Interviewer: The target is a PTS EIIB type-1 domain-containing protein from Bacillota.

Target sequence: MFRFLILKLGLETPGREADDAESKLYSKQEFREKQAAKGENKYVIVAAAYLEGLGGKENIIDVTNCATRLRVSVKDVSLVKPDGFFKEKGAHGLVKNGTALQIIVGLTVPKVREEFEKLVR

Starting minibinder: SDEDEEWEEFDEMFRHFLRAIRRELRQLYRAVRNGDVRRARRLAREIRDDFAIMLAEFYEFIEERRRRRAQ

In silico complex, binder last:
């Protein structure tokens, strides 16, 4: 179910118009540039979204992680967005225990934590 | 290559998972030895969920690579 999308991106080369070579080269190069930017930015984007959901950097007391979870202590839990916000941003969920929060990130959590810490500094 | 880089990143994530889960398992064992039933139950649920997440993400990684090779 997950991976029928984009199956033709690498194999489909437009080769029929009078500007085929220019169109093909230009389109292929632009596509690669967008993919590279995506790859470099994805952990930054996710970390920034989680920080917003936690009430911004002024709300953060402490950050650690475990096997799949980003563990964050916050000053004011009323600023923390609901579970659905984090799920929309790719998390498996959010667990609250007072001002101690756990964002269930998954296996990428070390990379997400690294970028999260940079944003909180 | 791109495939080699993906495997290196996957290996790094798996090694991190192993270190973290080992710590959690030791904590569970100590909670059991100390008779701390509430802590032991919480840790057991967390460990179960961590494995479920790891397995789901392993499956997704393998399926994505399988689909790319079938193209």
């Amino acid at each position: 179910m997950f991976r029928f999308l984009i199956l033709k991106l690498g194999l489909e080369t437009p080769g029929r118009e009078a500007d085929d070579a220019e169109s093909k080269l230009y389109s292929k190069q632009e596509f690669r540039e967008k993919q590279a930017a995506k790859g470099e930015n994805k952990y930054v984007i996710v970390a920034a979204a989680y920080l917003e959901g936690l009430g911004g950097k002024e709300n953060i007391i402490d950050v650690t992680n475990c096997a799949t979870r980003l563990r964050v202590s916050v000053k004011d839990v009323s600023l923390v967005k609901p579970d659905g916000f984090f799920k929309e941003k790719g998390a498996h969920g959010l667990v609250k225990n007072g001002t101690a929060l756990q964002i269930i990130v998954g296996l990428t959590v070390p990379k997400v934590r690294e970028e999260f810490e940079k944003l909180v500094r | 290559s791109d495939e080699d880089e993906e495997w290196e990143e996957f290996d790094e994530m798996f090694r991190h998972f192993l270190r973290a889960i080992r710590r959690e398992l030791r904590q569970l064992y100590r909670a059991v030895r100390n008779g701390d039933v509430r802590r032991a139950r919480r840790l057991a649920r967390e460990i179960r969920d961590d494995f479920a997440i790891m397995l789901a993400e392993f499956y997704e990684f393998i399926e994505e690579r399988r689909r790319r090779r079938a193209q």

Designer: All structures and binding effects here are computed, and would need experiments to confirm them.

Interviewer: In the binder's second helix, E57 hydrogen-bonds to target H92 and the backbone of L107, and rests against G106 and L107. What does E57N do?

Designer: The variant is expected to be a weaker binder, so the starting design remains the baseline. The binder shifts, and N57 holds on to L107 but loses H92 and G106. Asparagine is probably too short to bridge these residues.

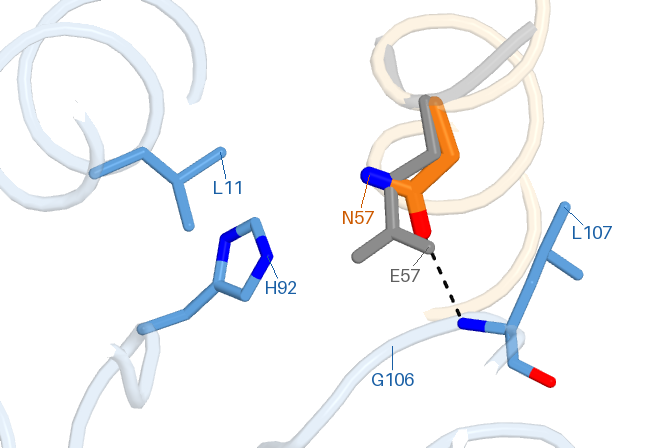
Binder substitution E57N near target H92, G106 and L107, with the old side chain gray, the new one orange and target residues blue. Each close-up shows one of several predicted models, with close polar atoms joined by dashes; the text follows the consensus of the predictions, so the two can differ.

Interviewer: Binder F17, in the first helix, lies against target A67, T68 and L107, while I53, in the second, meets T68 and H92. What about F17L with I53H?

Designer: The pair is predicted to be strongly deleterious and is dropped. No reliable bound arrangement emerges. A smaller side chain at 17 or a more polar one at 53 could spoil the packing around T68, but their effects can't be separated.

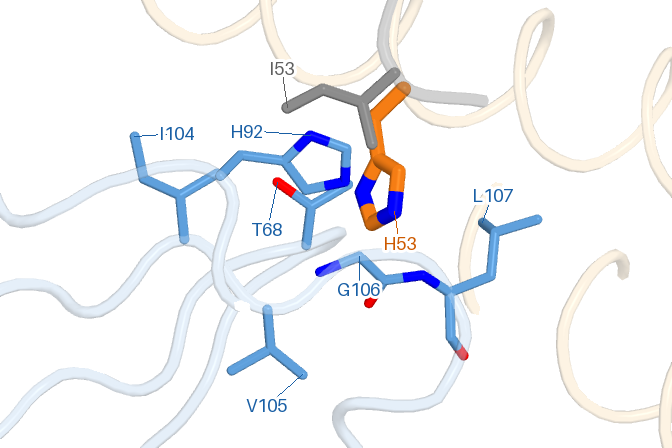
I53H with target T68, H92 and I104 through L107.

Interviewer: In the binder's first helix, A20 touches target A67, and R23 has no lasting contact. How do A20L and R23Q fare?

Designer: They are predicted to be neutral, and the baseline stays. L20 reaches target C66 as well as A67, while Q23 remains unengaged. As the binder shifts, its H16 loses hydrogen bonds to target N65 and the C66 backbone, so gains and losses may cancel.

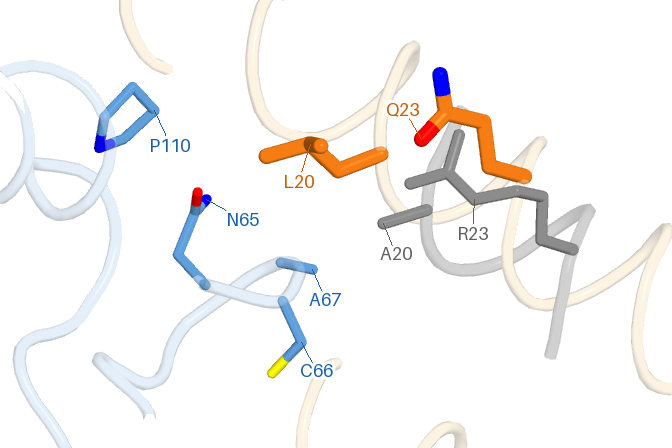
A20L and R23Q with target N65, C66, A67 and P110.

Interviewer: Consider E12A, H16F, E24R and R67A together. Binder E12 forms a salt bridge with target K111, H16 bonds to N65 and C66 and touches P110, E24 grazes C66 and A67, and R67 has no stable partner.

Designer: Expect a weaker binder, which is set aside. The salt bridge disappears, and F16 lies against target A67 and P110 without the hydrogen bonds. R24 meets C66 but brings positive charge near target R71. The poorer charge match is a plausible cause, though no substitution is isolated.

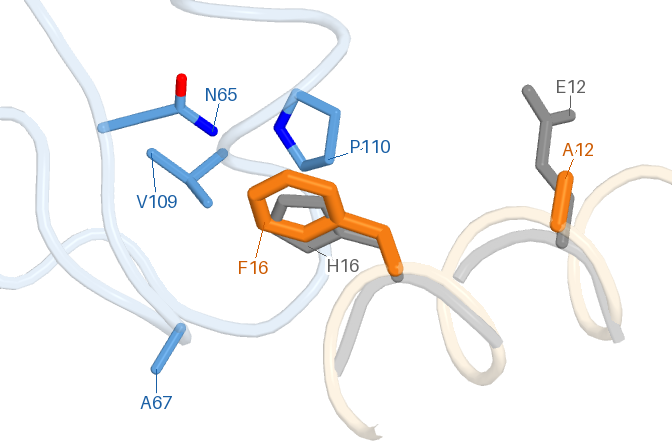
H16F and E12A with target N65, A67, V109 and P110.

Interviewer: And R67E alone, at that unengaged position in the binder's second helix?

Designer: It is predicted to be neutral and isn't adopted. E67 finds no partner either. The binder shifts and H16 again loses its hydrogen bonds, suggesting that they contribute little.

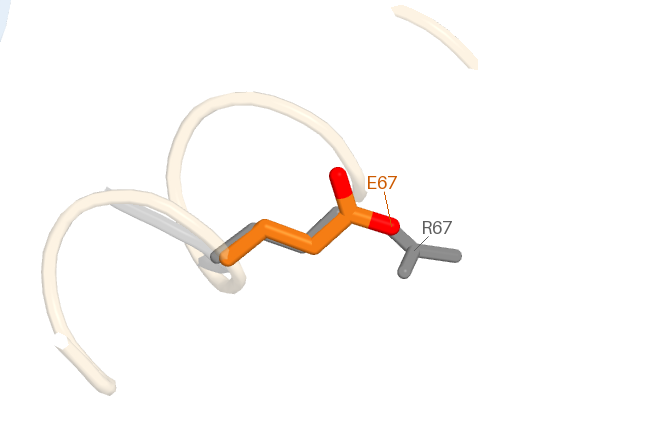
R67E, with no target residue near enough to draw.

Interviewer: Binder E46, in the second helix, forms salt bridges with target R69 and R71. What if E46D accompanies A20H, at the position touching A67?

Designer: That combination is predicted to be deleterious, so it goes no further. D46 keeps the salt bridges and H20 touches C66 and A67, but binder F58 leaves target L107 and H16 loses its hydrogen bonds. The shorter acid or bulky histidine may displace the helices; the contacts don't settle which.

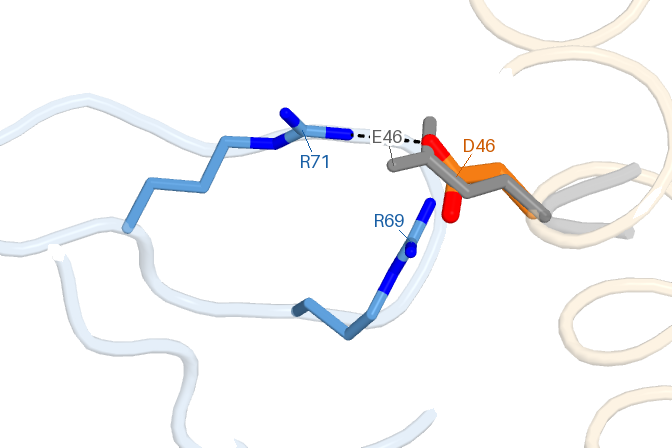
E46D with target R69 and R71.

Interviewer: In the binder's first helix, E5 has no steady partner, and H16 contacts target N65, C66 and P110. What happens with E5R and H16N?

Designer: This is expected to be a stronger binder and becomes the baseline. R5 meets target Q35 and hydrogen-bonds to it, while N16 keeps only P110. Binder E9 trades a hydrogen bond with target Y43 for a salt bridge with K42. These new polar contacts may outweigh the losses, though neither substitution can take sole credit.

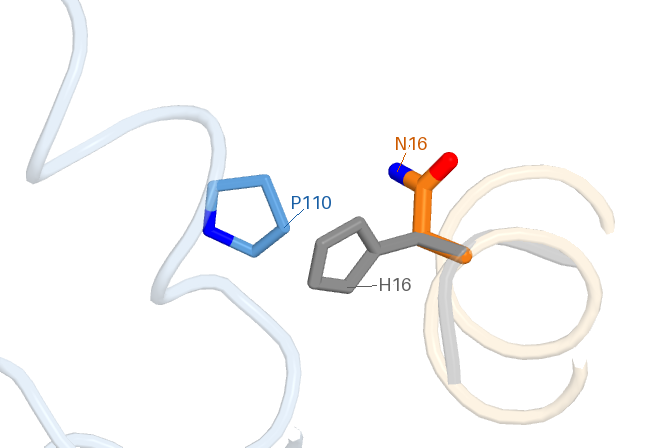
H16N with target P110.

Interviewer: How about M13V, A20I, I53R and E57H? Binder M13 touches target L107, A20 touches A67, I53 sits against T68, H92 and I104, and E57 spans H92, G106 and L107.

Designer: A much weaker binder is expected, with no dependable placement on the target, and the baseline stands. Arginine in a snug packing site and the loss of glutamate's hydrogen bonds are both reasonable suspects.

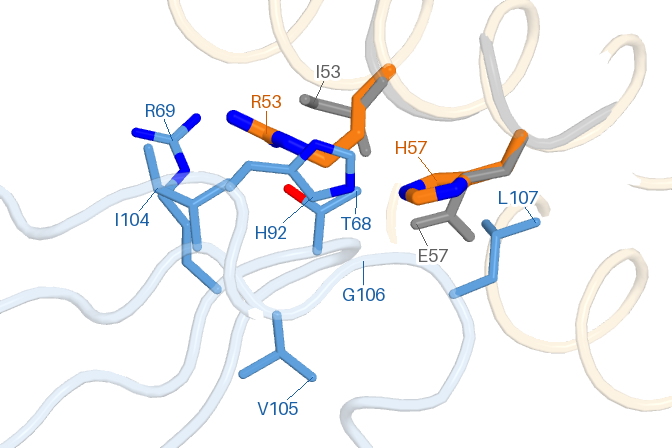
E57H and I53R with target T68, R69, H92 and I104 through L107.

Interviewer: Take R15K, E46Y, D50S and E57Q. Binder R15 is unengaged, E46 pairs with target R71, D50 rests on A67 and T68 and hydrogen-bonds to T68, and E57 bonds to H92 and L107.

Designer: The set is predicted to be strongly deleterious and is discarded. K15 stays free, and Y46 trades the salt bridge for contact with target R69 and a hydrogen bond to Q102. S50 only brushes A67 and T68, Q57 retains just L107, and binder I53 leaves H92 and I104. Removing these acids together probably loosens the second helix's hold.

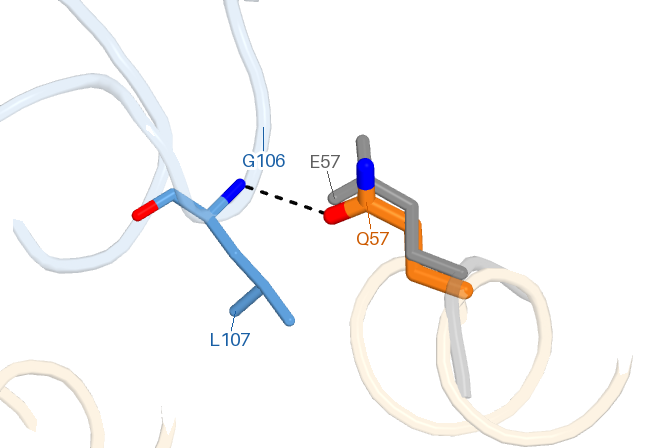
E57Q with target G106 and L107.

Interviewer: What does F17S do to the binder's ring lying against target A67, T68 and L107?

Designer: It is expected to give a weaker binder and isn't kept. Serine hardly reaches A67 and L107. Binder F10 and F14 move onto L107, but E9 loses target K42, N16 loses P110, and E24 loses a hydrogen bond to the A67 backbone. The ring's bulk seems to help seat the first helix.

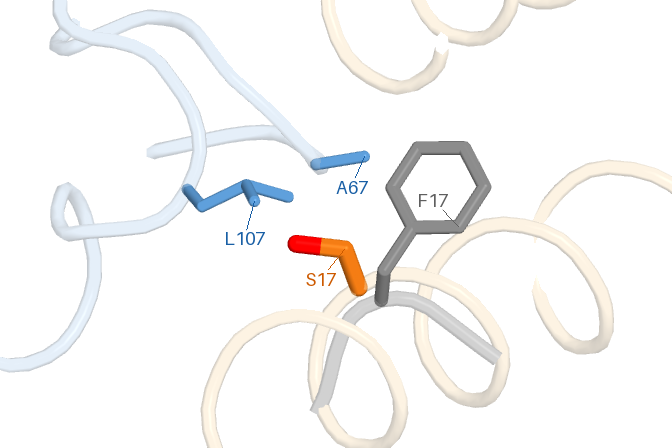
F17S with target A67 and L107.

Interviewer: Binder D50 touches target A67 and hydrogen-bonds to T68. What about D50L?

Designer: It is predicted to be severely deleterious, leaving the baseline unchanged. No convincing complex forms in the prediction. Leucine has a similar shape but cannot accept that hydrogen bond or complement nearby target R69, which likely explains the loss.

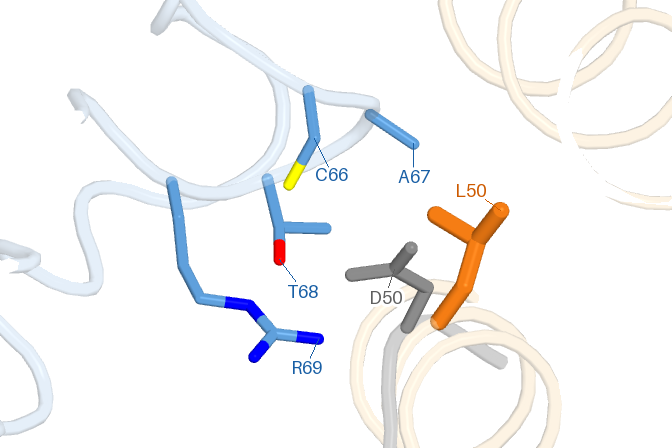
D50L with target C66, A67, T68 and R69.

Interviewer: And E57P, replacing the binder glutamate that links target H92 and the L107 backbone?

Designer: That variant is expected to be a far weaker binder, lacking any well-defined placement, so it is dropped. Proline cannot make those side-chain hydrogen bonds and may also distort the helix.

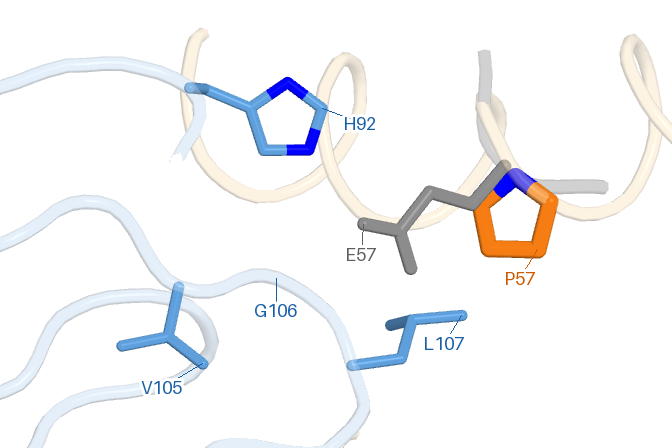
E57P with target H92, V105, G106 and L107.

Interviewer: Binder F10, in the first helix, has no consistent target contact in the baseline. What does F10M do?

Designer: It is predicted to be beneficial and joins the baseline. M10 just grazes target L107. A flexible side chain may fit better there, but so light a contact doesn't fully explain the gain.

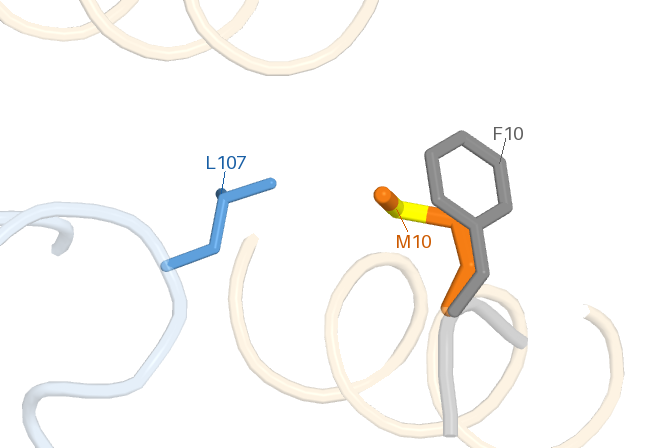
F10M with target L107.

Interviewer: What about F17Y, adding a hydroxyl to the binder ring against target A67, T68 and L107?

Designer: The prediction is deleterious, so F17 stays. Tyrosine touches the same residues, but the binder shifts and its I21 loses target A67. The hydroxyl may be awkward to accommodate in this largely nonpolar site.

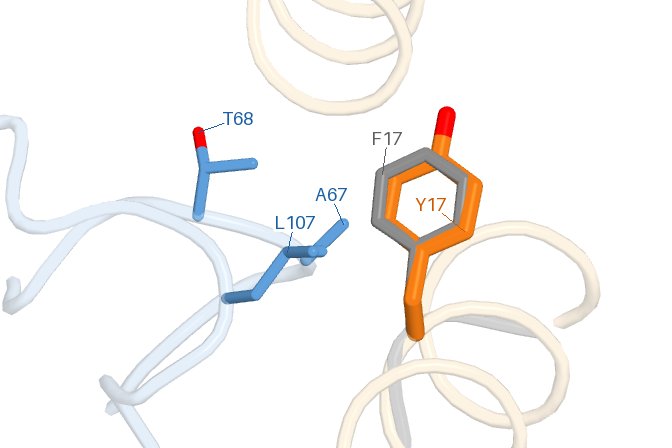
F17Y with target A67, T68 and L107.

Interviewer: Binder I53 nestles against target T68, H92 and I104. How does I53S fare?

Designer: A much weaker binder is expected, and I53 is retained. The prediction finds no trustworthy binding position. Small, polar serine presumably leaves this site unfilled. Histidine and arginine also appeared in much poorer variants, though alongside other substitutions.

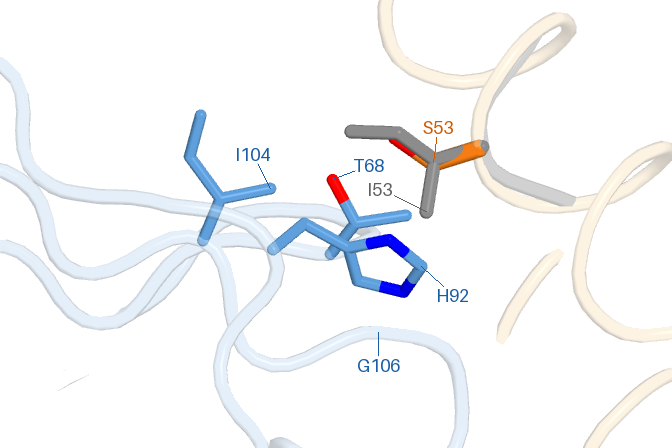
I53S with target T68, H92, I104 and G106.

Interviewer: Now take M13N, F14L, A20L and L25I in the binder's first helix. M13 touches target L107 and T108, A20 touches A67, and F14 and L25 have no steady contacts.

Designer: Together they are predicted to be beneficial and enter the baseline. N13 keeps L107 and hydrogen-bonds to target K111, L14 brushes L107, L20 rests on A67, and I25 stays unengaged. Binder M10, E12 and E46 settle against target L107, K111 and R69, respectively, while D49 loses its salt bridge with R69 and F58 leaves L107. The new hydrogen bond and repacking may help, but credit belongs to the group.

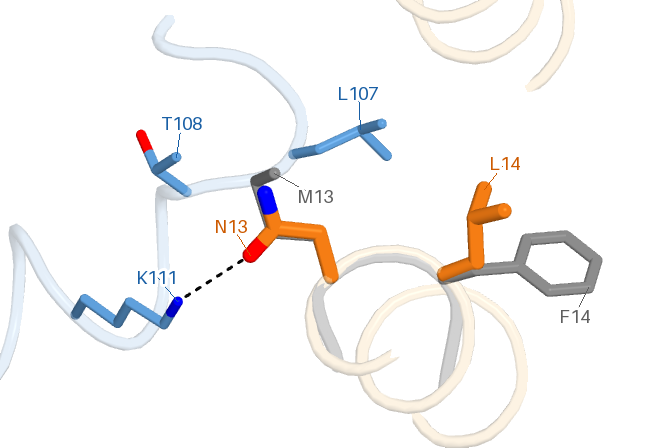
M13N and F14L with target L107, T108 and K111.

Interviewer: Which design comes out best overall?

Designer: This one, carrying E5R, F10M, M13N, F14L, H16N, A20L and L25I. It is expected to be a much stronger binder than the start, with a confidently modelled interface.

Final sequence: SDEDREWEEMDENLRNFLRLIRREIRQLYRAVRNGDVRRARRLAREIRDDFAIMLAEFYEFIEERRRRRAQ

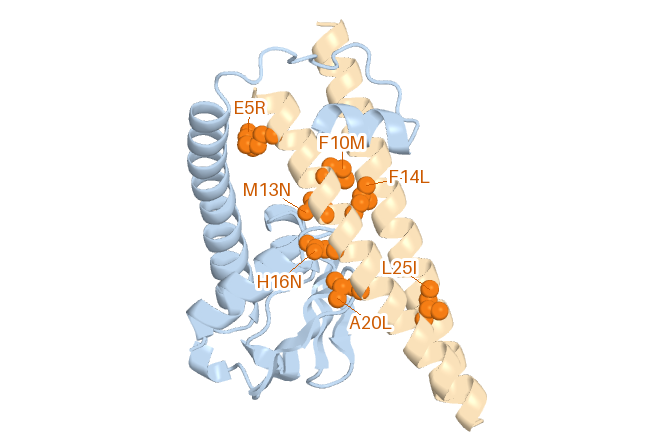
The final complex, with the target pale blue, the binder pale orange and side chains that differ from the start as orange spheres.

Interviewer: What does this target want from a binder?

Designer: The predictions favor nonpolar packing around target A67, T68 and L107. Binder F17 supplies a plain aromatic ring, I53 fills the site by T68, H92 and I104, and M10, L20 and M54 add surrounding contacts.

They also favor well-placed acids: binder D50 for target T68 and R69, and E57, long enough to join H92 to the L107 backbone. Farther out, binder E46 pairs with target R69 and R71, E9 with K42, and E12 with K111, which N13 also hydrogen-bonds. Binder position 16 can do without bonds to N65 and C66, and position 67 tolerates either charge.

The predictions argue against serine or tyrosine at 17, a small polar residue at 53, a nonpolar replacement at 50, and a shorter side chain or proline at 57.